Student: The target is a transmembrane protein from Heterotrichida, possibly just one domain of it.

Target sequence: MTELYFALGCTSMCASLVTASYGYHGGMNYEQKKKWEKAVRYQQLGSIPLLFVGNKKNKHIPGALSAAGVSLFCLPLYYYAKTEDSKFNFAMPWGGVLMMASWLTLGFLA

Starting binder: MSEKELLYNGAIEQRYMLKEFLSDEDGDFDDAFDDDDEDGDKAAERFKSIMIRMADEAIKIHKENINQ

Co-folded model of the target and the binder:
Amino acid sequence: MTELYFALGCTSMCASLVTASYGYHGGMNYEQKKKWEKAVRYQQLGSIPLLFVGNKKNKHIPGALSAAGVSLFCLPLYYYAKTEDSKFNFAMPWGGVLMMASWLTLGFLA
Amino acid sequence: MSEKELLYNGAIEQRYMLKEFLSDEDGDFDDAFDDDDEDGDKAAERFKSIMIRMADEAIKIHKENINQ
């Protein structure tokens, strides 16, 4: 059975390709496309710890931090890019901290 | 490129992404805070400072992992 965090990371990376294609074809103006592309880039970078925790004893810490961080950072940014409504952006600071923590813990808990 | 070197480069790219995000003139990050008052401004600067320190530490740790 595929390791849970690796499966999440692969799914996230594949989803980022789908969302990138949508951003190109989805009818957003230039400024909306810029925000959407930032969300795609952040999702890709933030998902990397998920791909590399599978062989670690402490996989749950960086894995959970990455999954939560990407969700809290990228989903509000996608929503904001598409709708121009920032009502969920309050989650992005917490998502950013969690994404940074995932990279940090991947390094020293590995 | 080894896995450790790939992760080191990834940590560096994450730090560059953070620099661009925090300097973004569109204010995507600042929109997460109530910037009509001082409490919102202080929260934004605190989060920015925390993320910068964490990203810099992550680079150091991943670089040290290469040397091991």
């Amino acid at each position: 059975m595929t390791e849970l965090y690796f499966a999440l990371g692969c799914t996230s990376m594949c989803a980022s390709l789908v969302t990138a294609s949508y951003g190109y074809h989805g009818g957003m103006n230039y400024e909306q496309k810029k925000k959407w592309e930032k969300a795609v880039r952040y999702q890709q970078l933030g998902s990397i710890p998920l791909l590399f925790v599978g062989n670690k004893k402490n996989k749950h810490i960086p894995g959970a931090l990455s999954a939560a961080g990407v969700s809290l950072f990228c989903l509000p940014l996608y929503y904001y890019a598409k709708t121009e409504d920032s009502k969920f952006n309050f989650a992005m600071p917490w998502g950013g901290v969690l994404m940074m923590a995932s990279w940090l813990t991947l390094g020293f808990l590995a | 490129m080894s896995e450790k070197e790939l992760l080191y480069n990834g940590a560096i790219e994450q730090r560059y992404m953070l620099k661009e995000f925090l300097s973004d003139e569109d204010g995507d990050f600042d929109d997460a805070f109530d910037d009509d008052d001082e409490d919102g401004d202080k929260a934004a600067e605190r989060f920015k400072s925390i993320m910068i320190r964490m990203a810099d530490e992550a680079i150091k740790i991943h670089k040290e992992n290469i040397n091991q």

Tutor: All the structures and effects we discuss are model predictions, untested by experiment.

Student: What does Gln14Met do in the binder's first helix?

Tutor: Predicted binding is essentially unchanged. Glutamine packs against the target's Met100 and Trp103, while methionine keeps Trp103 and trades Met100 for Leu45. The exchange seems even, and Gln14 stays.

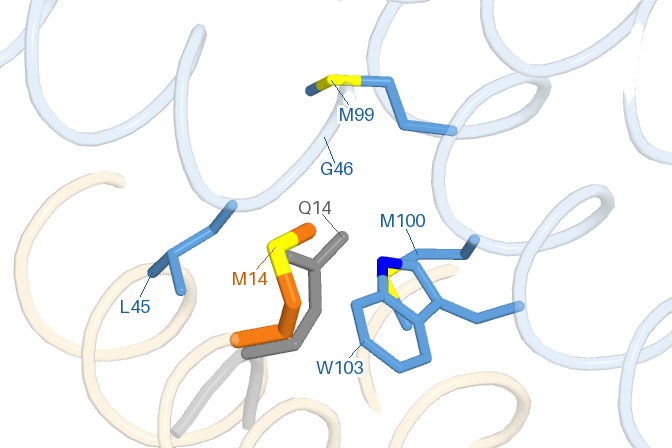
Gln14Met near target Leu45, Met100 and Trp103, with the old side chain gray, the new one orange and target residues blue. Dashes in these pictures mark polar contacts in a single prediction; the text goes by what most predictions agree on, which may be fewer bonds.

Student: How about Phe29Leu/Ala32Leu/Ile61Leu?

Tutor: Predicted affinity is about the same. In the second helix, position 29 shifts from the target's Pro93 to Met92, and Leu32 adds Phe90 to alanine's contacts with Asn89 and Pro93. In the third, Leu61 keeps target Leu104 and Phe108 but loses Gly107. Gains and losses may cancel, and none of these mutations is kept.

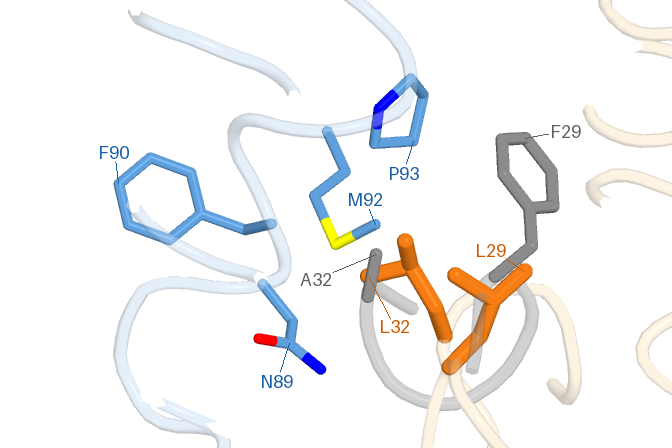
Phe29Leu and Ala32Leu beside target Asn89, Phe90, Met92 and Pro93.

Student: And Glu13Gln?

Tutor: It makes little difference to predicted binding. Glutamate rests against the target's Leu45, which the neutral glutamine only grazes. That contact appears to matter little, and Glu13 remains.

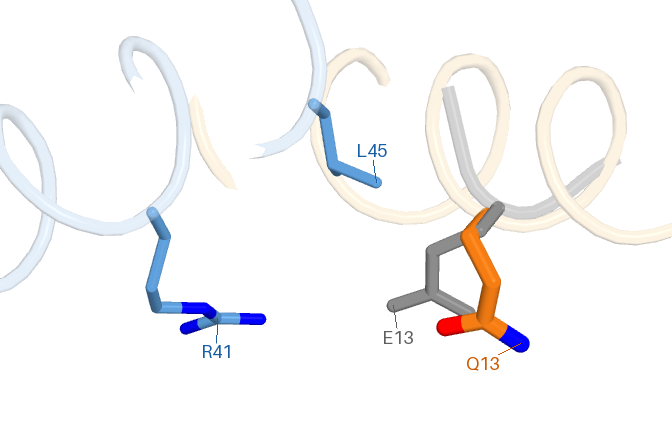
Glu13Gln with target Arg41 and Leu45.

Student: What happens with Leu6Phe/Leu7Thr/Ile50Trp?

Tutor: This mutant is predicted to bind about as tightly as the start. Phe6 lies against the target's Phe52, as leucine does. The smaller Thr7 keeps Phe52 but gives up Trp103 and Leu106, while Trp50 packs onto target Val97, which isoleucine hardly reaches. One change may offset another, and the starting design stands.

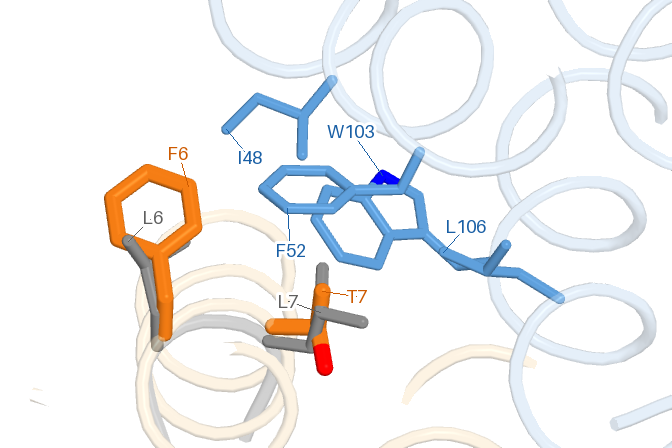
Leu6Phe and Leu7Thr near target Ile48, Phe52, Trp103 and Leu106.

Student: What about Gly10Leu?

Tutor: Predicted affinity is higher. Glycine, in the first helix, scarcely touches the target's Trp103, whereas leucine packs against both Trp103 and Ile48. It probably fills a hydrophobic gap, and leucine also generally suits a helix better than glycine. This becomes the best design so far.

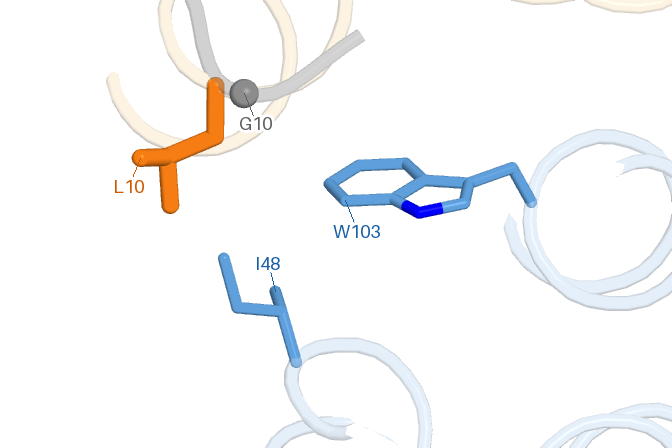
Gly10Leu with target Ile48 and Trp103.

Student: With Leu10 in place, what does His62Phe do?

Tutor: Predicted binding holds steady. Both rings, on the third helix, contact the target's Trp103, Leu106 and Gly107. Phenylalanine cannot make histidine's hydrogen bond to the Trp103 backbone, and binder Leu7 loses touch with Leu106. A more hydrophobic ring may compensate, but we keep His62.

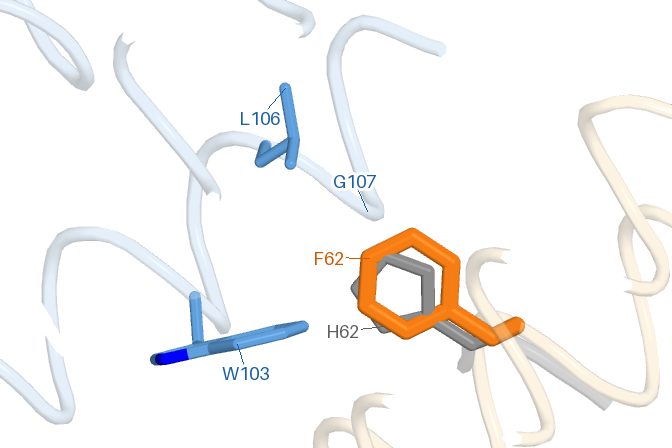
His62Phe beside target Trp103, Leu106 and Gly107.

Student: And Asp31Ser, in the second helix?

Tutor: That is predicted to boost binding. Aspartate packs against the target's Tyr80 and hydrogen-bonds to it. Serine keeps the packing but bonds to target Asn89 instead. A small, neutral side chain may be cheaper to draw out of water here, and it removes a charge from a very acidic stretch of the binder. Ser31 joins Leu10 in the best design so far.

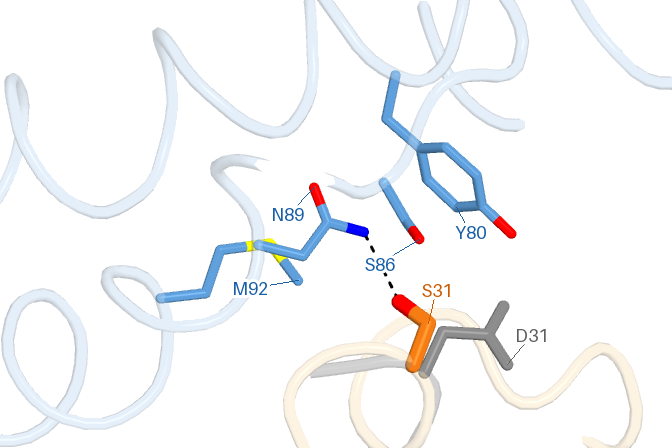
Asp31Ser with target Tyr80 and Asn89.

Student: How does Leu10Met fare?

Tutor: Predicted affinity is far lower. Leucine sits against the target's Ile48 and Trp103, but with methionine no reliable bound arrangement emerges. Leucine's branched shape may fit better than a long, flexible chain, although the contacts don't explain so large a drop when even glycine is tolerated. Leu10 stays.

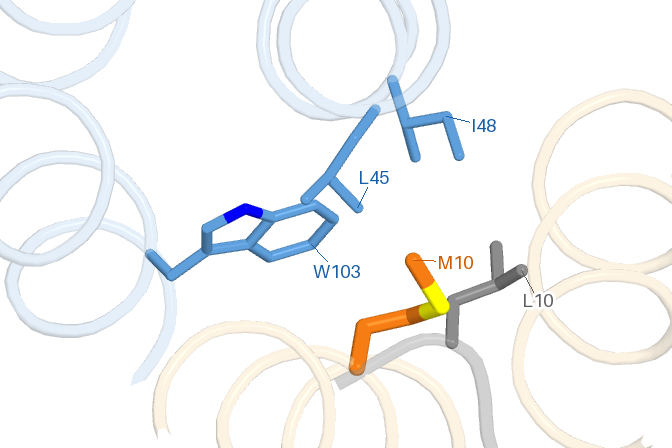
Leu10Met near target Leu45, Ile48 and Trp103.

Student: What about Phe47Tyr, in the third helix?

Tutor: The mutant is predicted to bind more weakly. Phenylalanine rests on the target's Pro93, Trp94 and Val97. Tyrosine gains a hydrogen bond to the Pro93 backbone but loses Trp94, and binder Met17 loses a backbone hydrogen bond with target Tyr42. The new bond apparently doesn't repay the disturbance to this nonpolar patch, so Phe47 is retained.

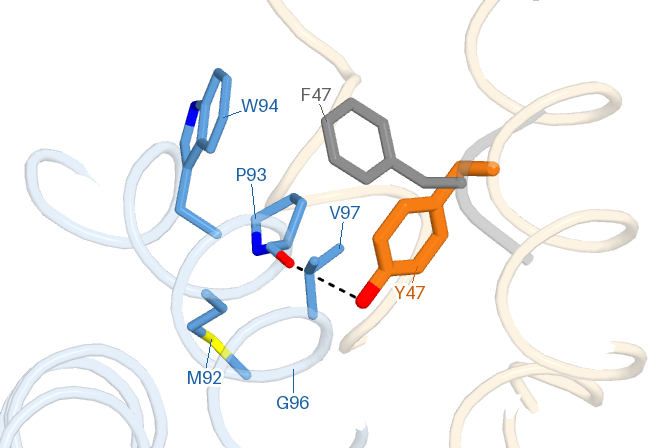
Phe47Tyr beside target Pro93, Trp94 and Val97.

Student: What does His62Phe do now that Ser31 is present?

Tutor: Again, predicted binding is unchanged. The hydrogen bond to the target's Trp103 backbone gives way to packing against that residue, while the ring stays on Leu106 and Gly107. Binder Leu7 again loses Leu106. Either ring seems to serve, and histidine remains.

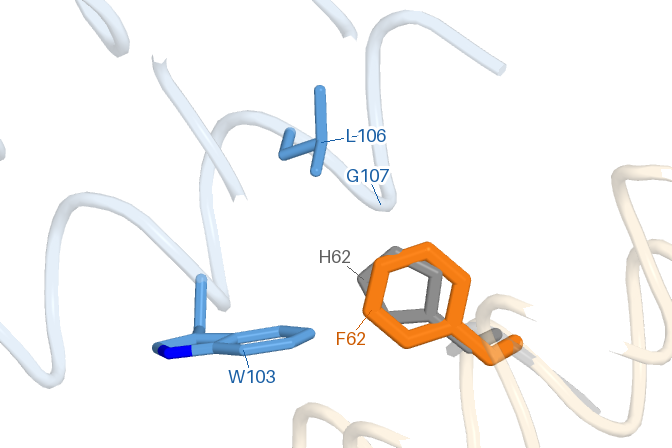
His62Phe with target Trp103, Leu106 and Gly107.

Student: And Glu3Met/Leu18Ala/Ala32Ile?

Tutor: Together they are predicted to diminish binding sharply. In the best design so far, Glu3 touches the target's Phe52, Leu18 touches Met100, and Ala32 touches Asn89 and Pro93. The mutant has no dependable placement on the target. Shortening Leu18 could leave a gap, or isoleucine could fit poorly at 32, but the mutations can't be blamed separately. All are dropped.

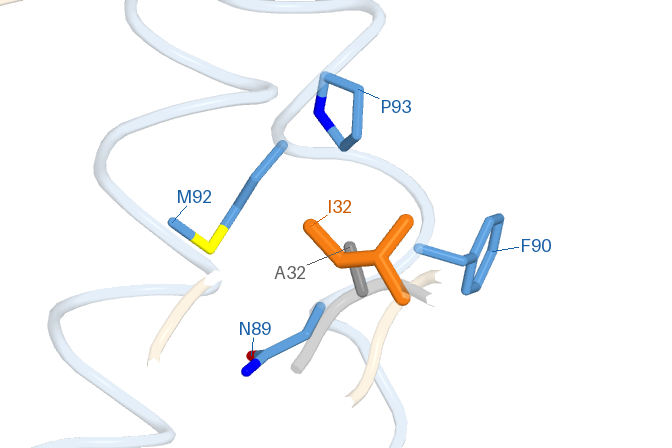
Ala32Ile near target Asn89, Phe90, Met92 and Pro93.

Student: What comes of Asn9Met/Met17Ala/Ile61Arg?

Tutor: Predicted binding is improved. Position 9 has no lasting target contact either way. Ala17 gives up methionine's packing on the target's Tyr42 and Leu45, but keeps Arg41 and the backbone hydrogen bond with Tyr42. Arg61 lies against target Gly107 and Phe108, like isoleucine, and adds a hydrogen bond to the Gly107 backbone.

Elsewhere, binder Glu20 gains a salt bridge to Arg41, and binder Leu6 gains contact with Phe52. The new polar links may help, though no single mutation can take the credit. All three enter the best design so far.

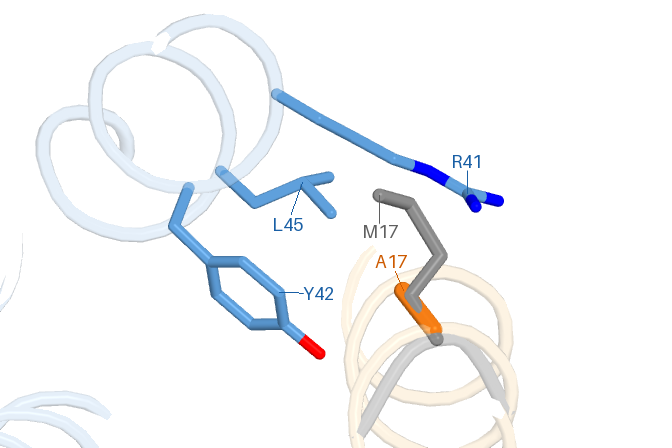
Met17Ala with target Arg41, Tyr42 and Leu45.

Student: How about Phe21Leu, in the first helix?

Tutor: Predicted affinity is lower. Phenylalanine spans the target's Lys38, Tyr42, Phe73 and Leu77, while leucine reaches only Tyr42 and Phe73. Binder Phe29 picks up Phe73, but Gln14 and Leu18 lose target Leu45 and Met100, respectively. The broad ring probably helps seat the helix, and it stays.

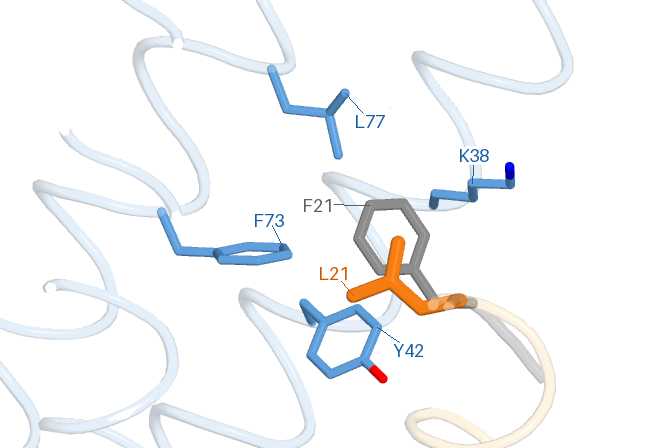
Phe21Leu among target Lys38, Tyr42, Phe73 and Leu77.

Student: And Glu57Leu, in the third helix?

Tutor: There is no real change in predicted binding. Leucine packs against the target's Leu104, which glutamate only brushes. An extra hydrophobic contact doesn't always pay, so we keep Glu57.

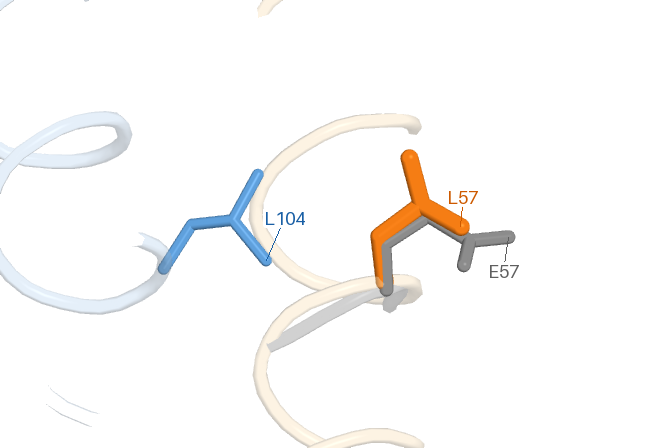
Glu57Leu beside target Leu104.

Student: What does Leu6Ile/Phe21Leu/His62Phe do?

Tutor: It is predicted to bind much more weakly. Ile6 nearly loses leucine's contact with the target's Phe52, Leu21 falls short of Leu77, and Phe62 trades the Trp103 backbone bond for packing. Binder Arg61 also loses its bond to Gly107, and Leu7 loses Leu106. Phe21Leu is unfavorable alone and likely contributes. His62Phe is neutral in earlier backgrounds, and the remaining loss can't be assigned. The combination is set aside.

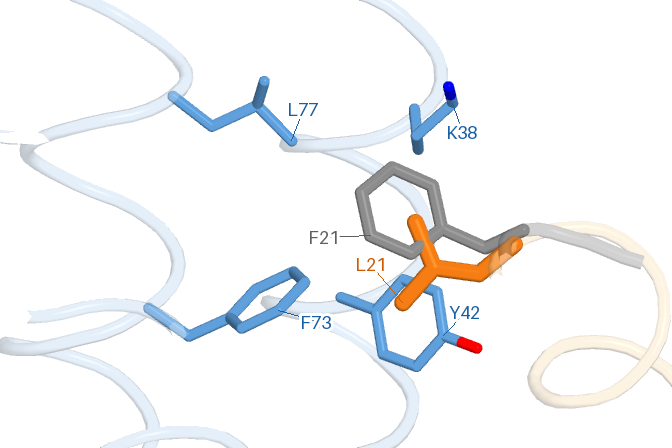
Phe21Leu with target Lys38, Tyr42, Phe73 and Leu77.

Student: What about Leu7Phe?

Tutor: Predicted binding is greatly reduced. Leucine nestles against the target's Phe52 and Leu106, whereas the phenylalanine mutant has no convincing bound structure. The rigid ring may be too bulky, which would fit the smaller threonine being tolerated in an earlier combination. Leu7 stays.

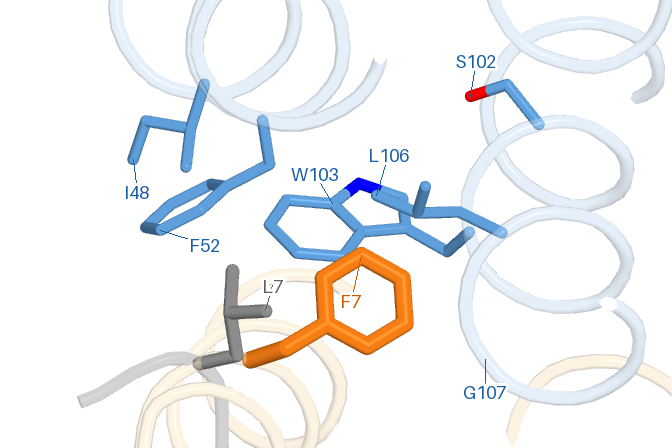
Leu7Phe near target Phe52, Trp103 and Leu106.

Student: Which design is best overall?

Tutor: The one carrying Asn9Met/Gly10Leu/Met17Ala/Asp31Ser/Ile61Arg. It is predicted to bind far more tightly than the start, with a confidently modelled interface.

Final binder: MSEKELLYMLAIEQRYALKEFLSDEDGDFDSAFDDDDEDGDKAAERFKSIMIRMADEAIKRHKENINQ

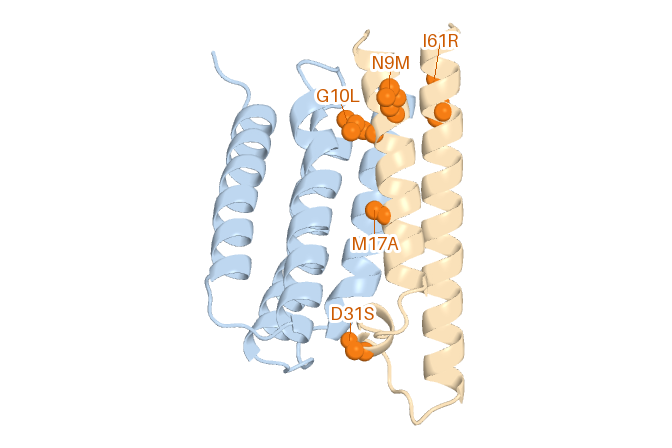
The final complex, with the target pale blue, the binder pale orange and side chains that differ from the start as orange spheres.

Student: So what does this target want from a binder?

Tutor: The predictions favor well-fitted hydrophobic side chains with polar contacts around them. On the binder's first helix, that means leucine at 10 against the target's Ile48 and Trp103, leucine at 7 against Phe52 and Leu106, and phenylalanine at 21 against Tyr42, Phe73 and Leu77. On the third, they favor Phe47 over target Pro93, Trp94 and Val97, while histidine or phenylalanine serves at 62. Binder Met51 and Met54 cover target Val97 and Met100, though neither is varied here.

Among polar contacts, the predictions favor a small, neutral serine at 31, near target Tyr80 and Asn89. Arg61, bonding to the target's Gly107 backbone, is favored as part of a set with Met9 and Ala17. The binder's acidic residues at 13, 20, 24, 26 and 28 meet the target's positive patch of Lys34, Lys35, Lys38 and Arg41, although their individual worth is unsettled.

The predictions argue against phenylalanine at 7, methionine or glycine at 10, leucine at 21 and tyrosine at 47. Simply making 14 or 57 more hydrophobic brings no predicted gain, so fit appears to matter more than hydrophobicity alone.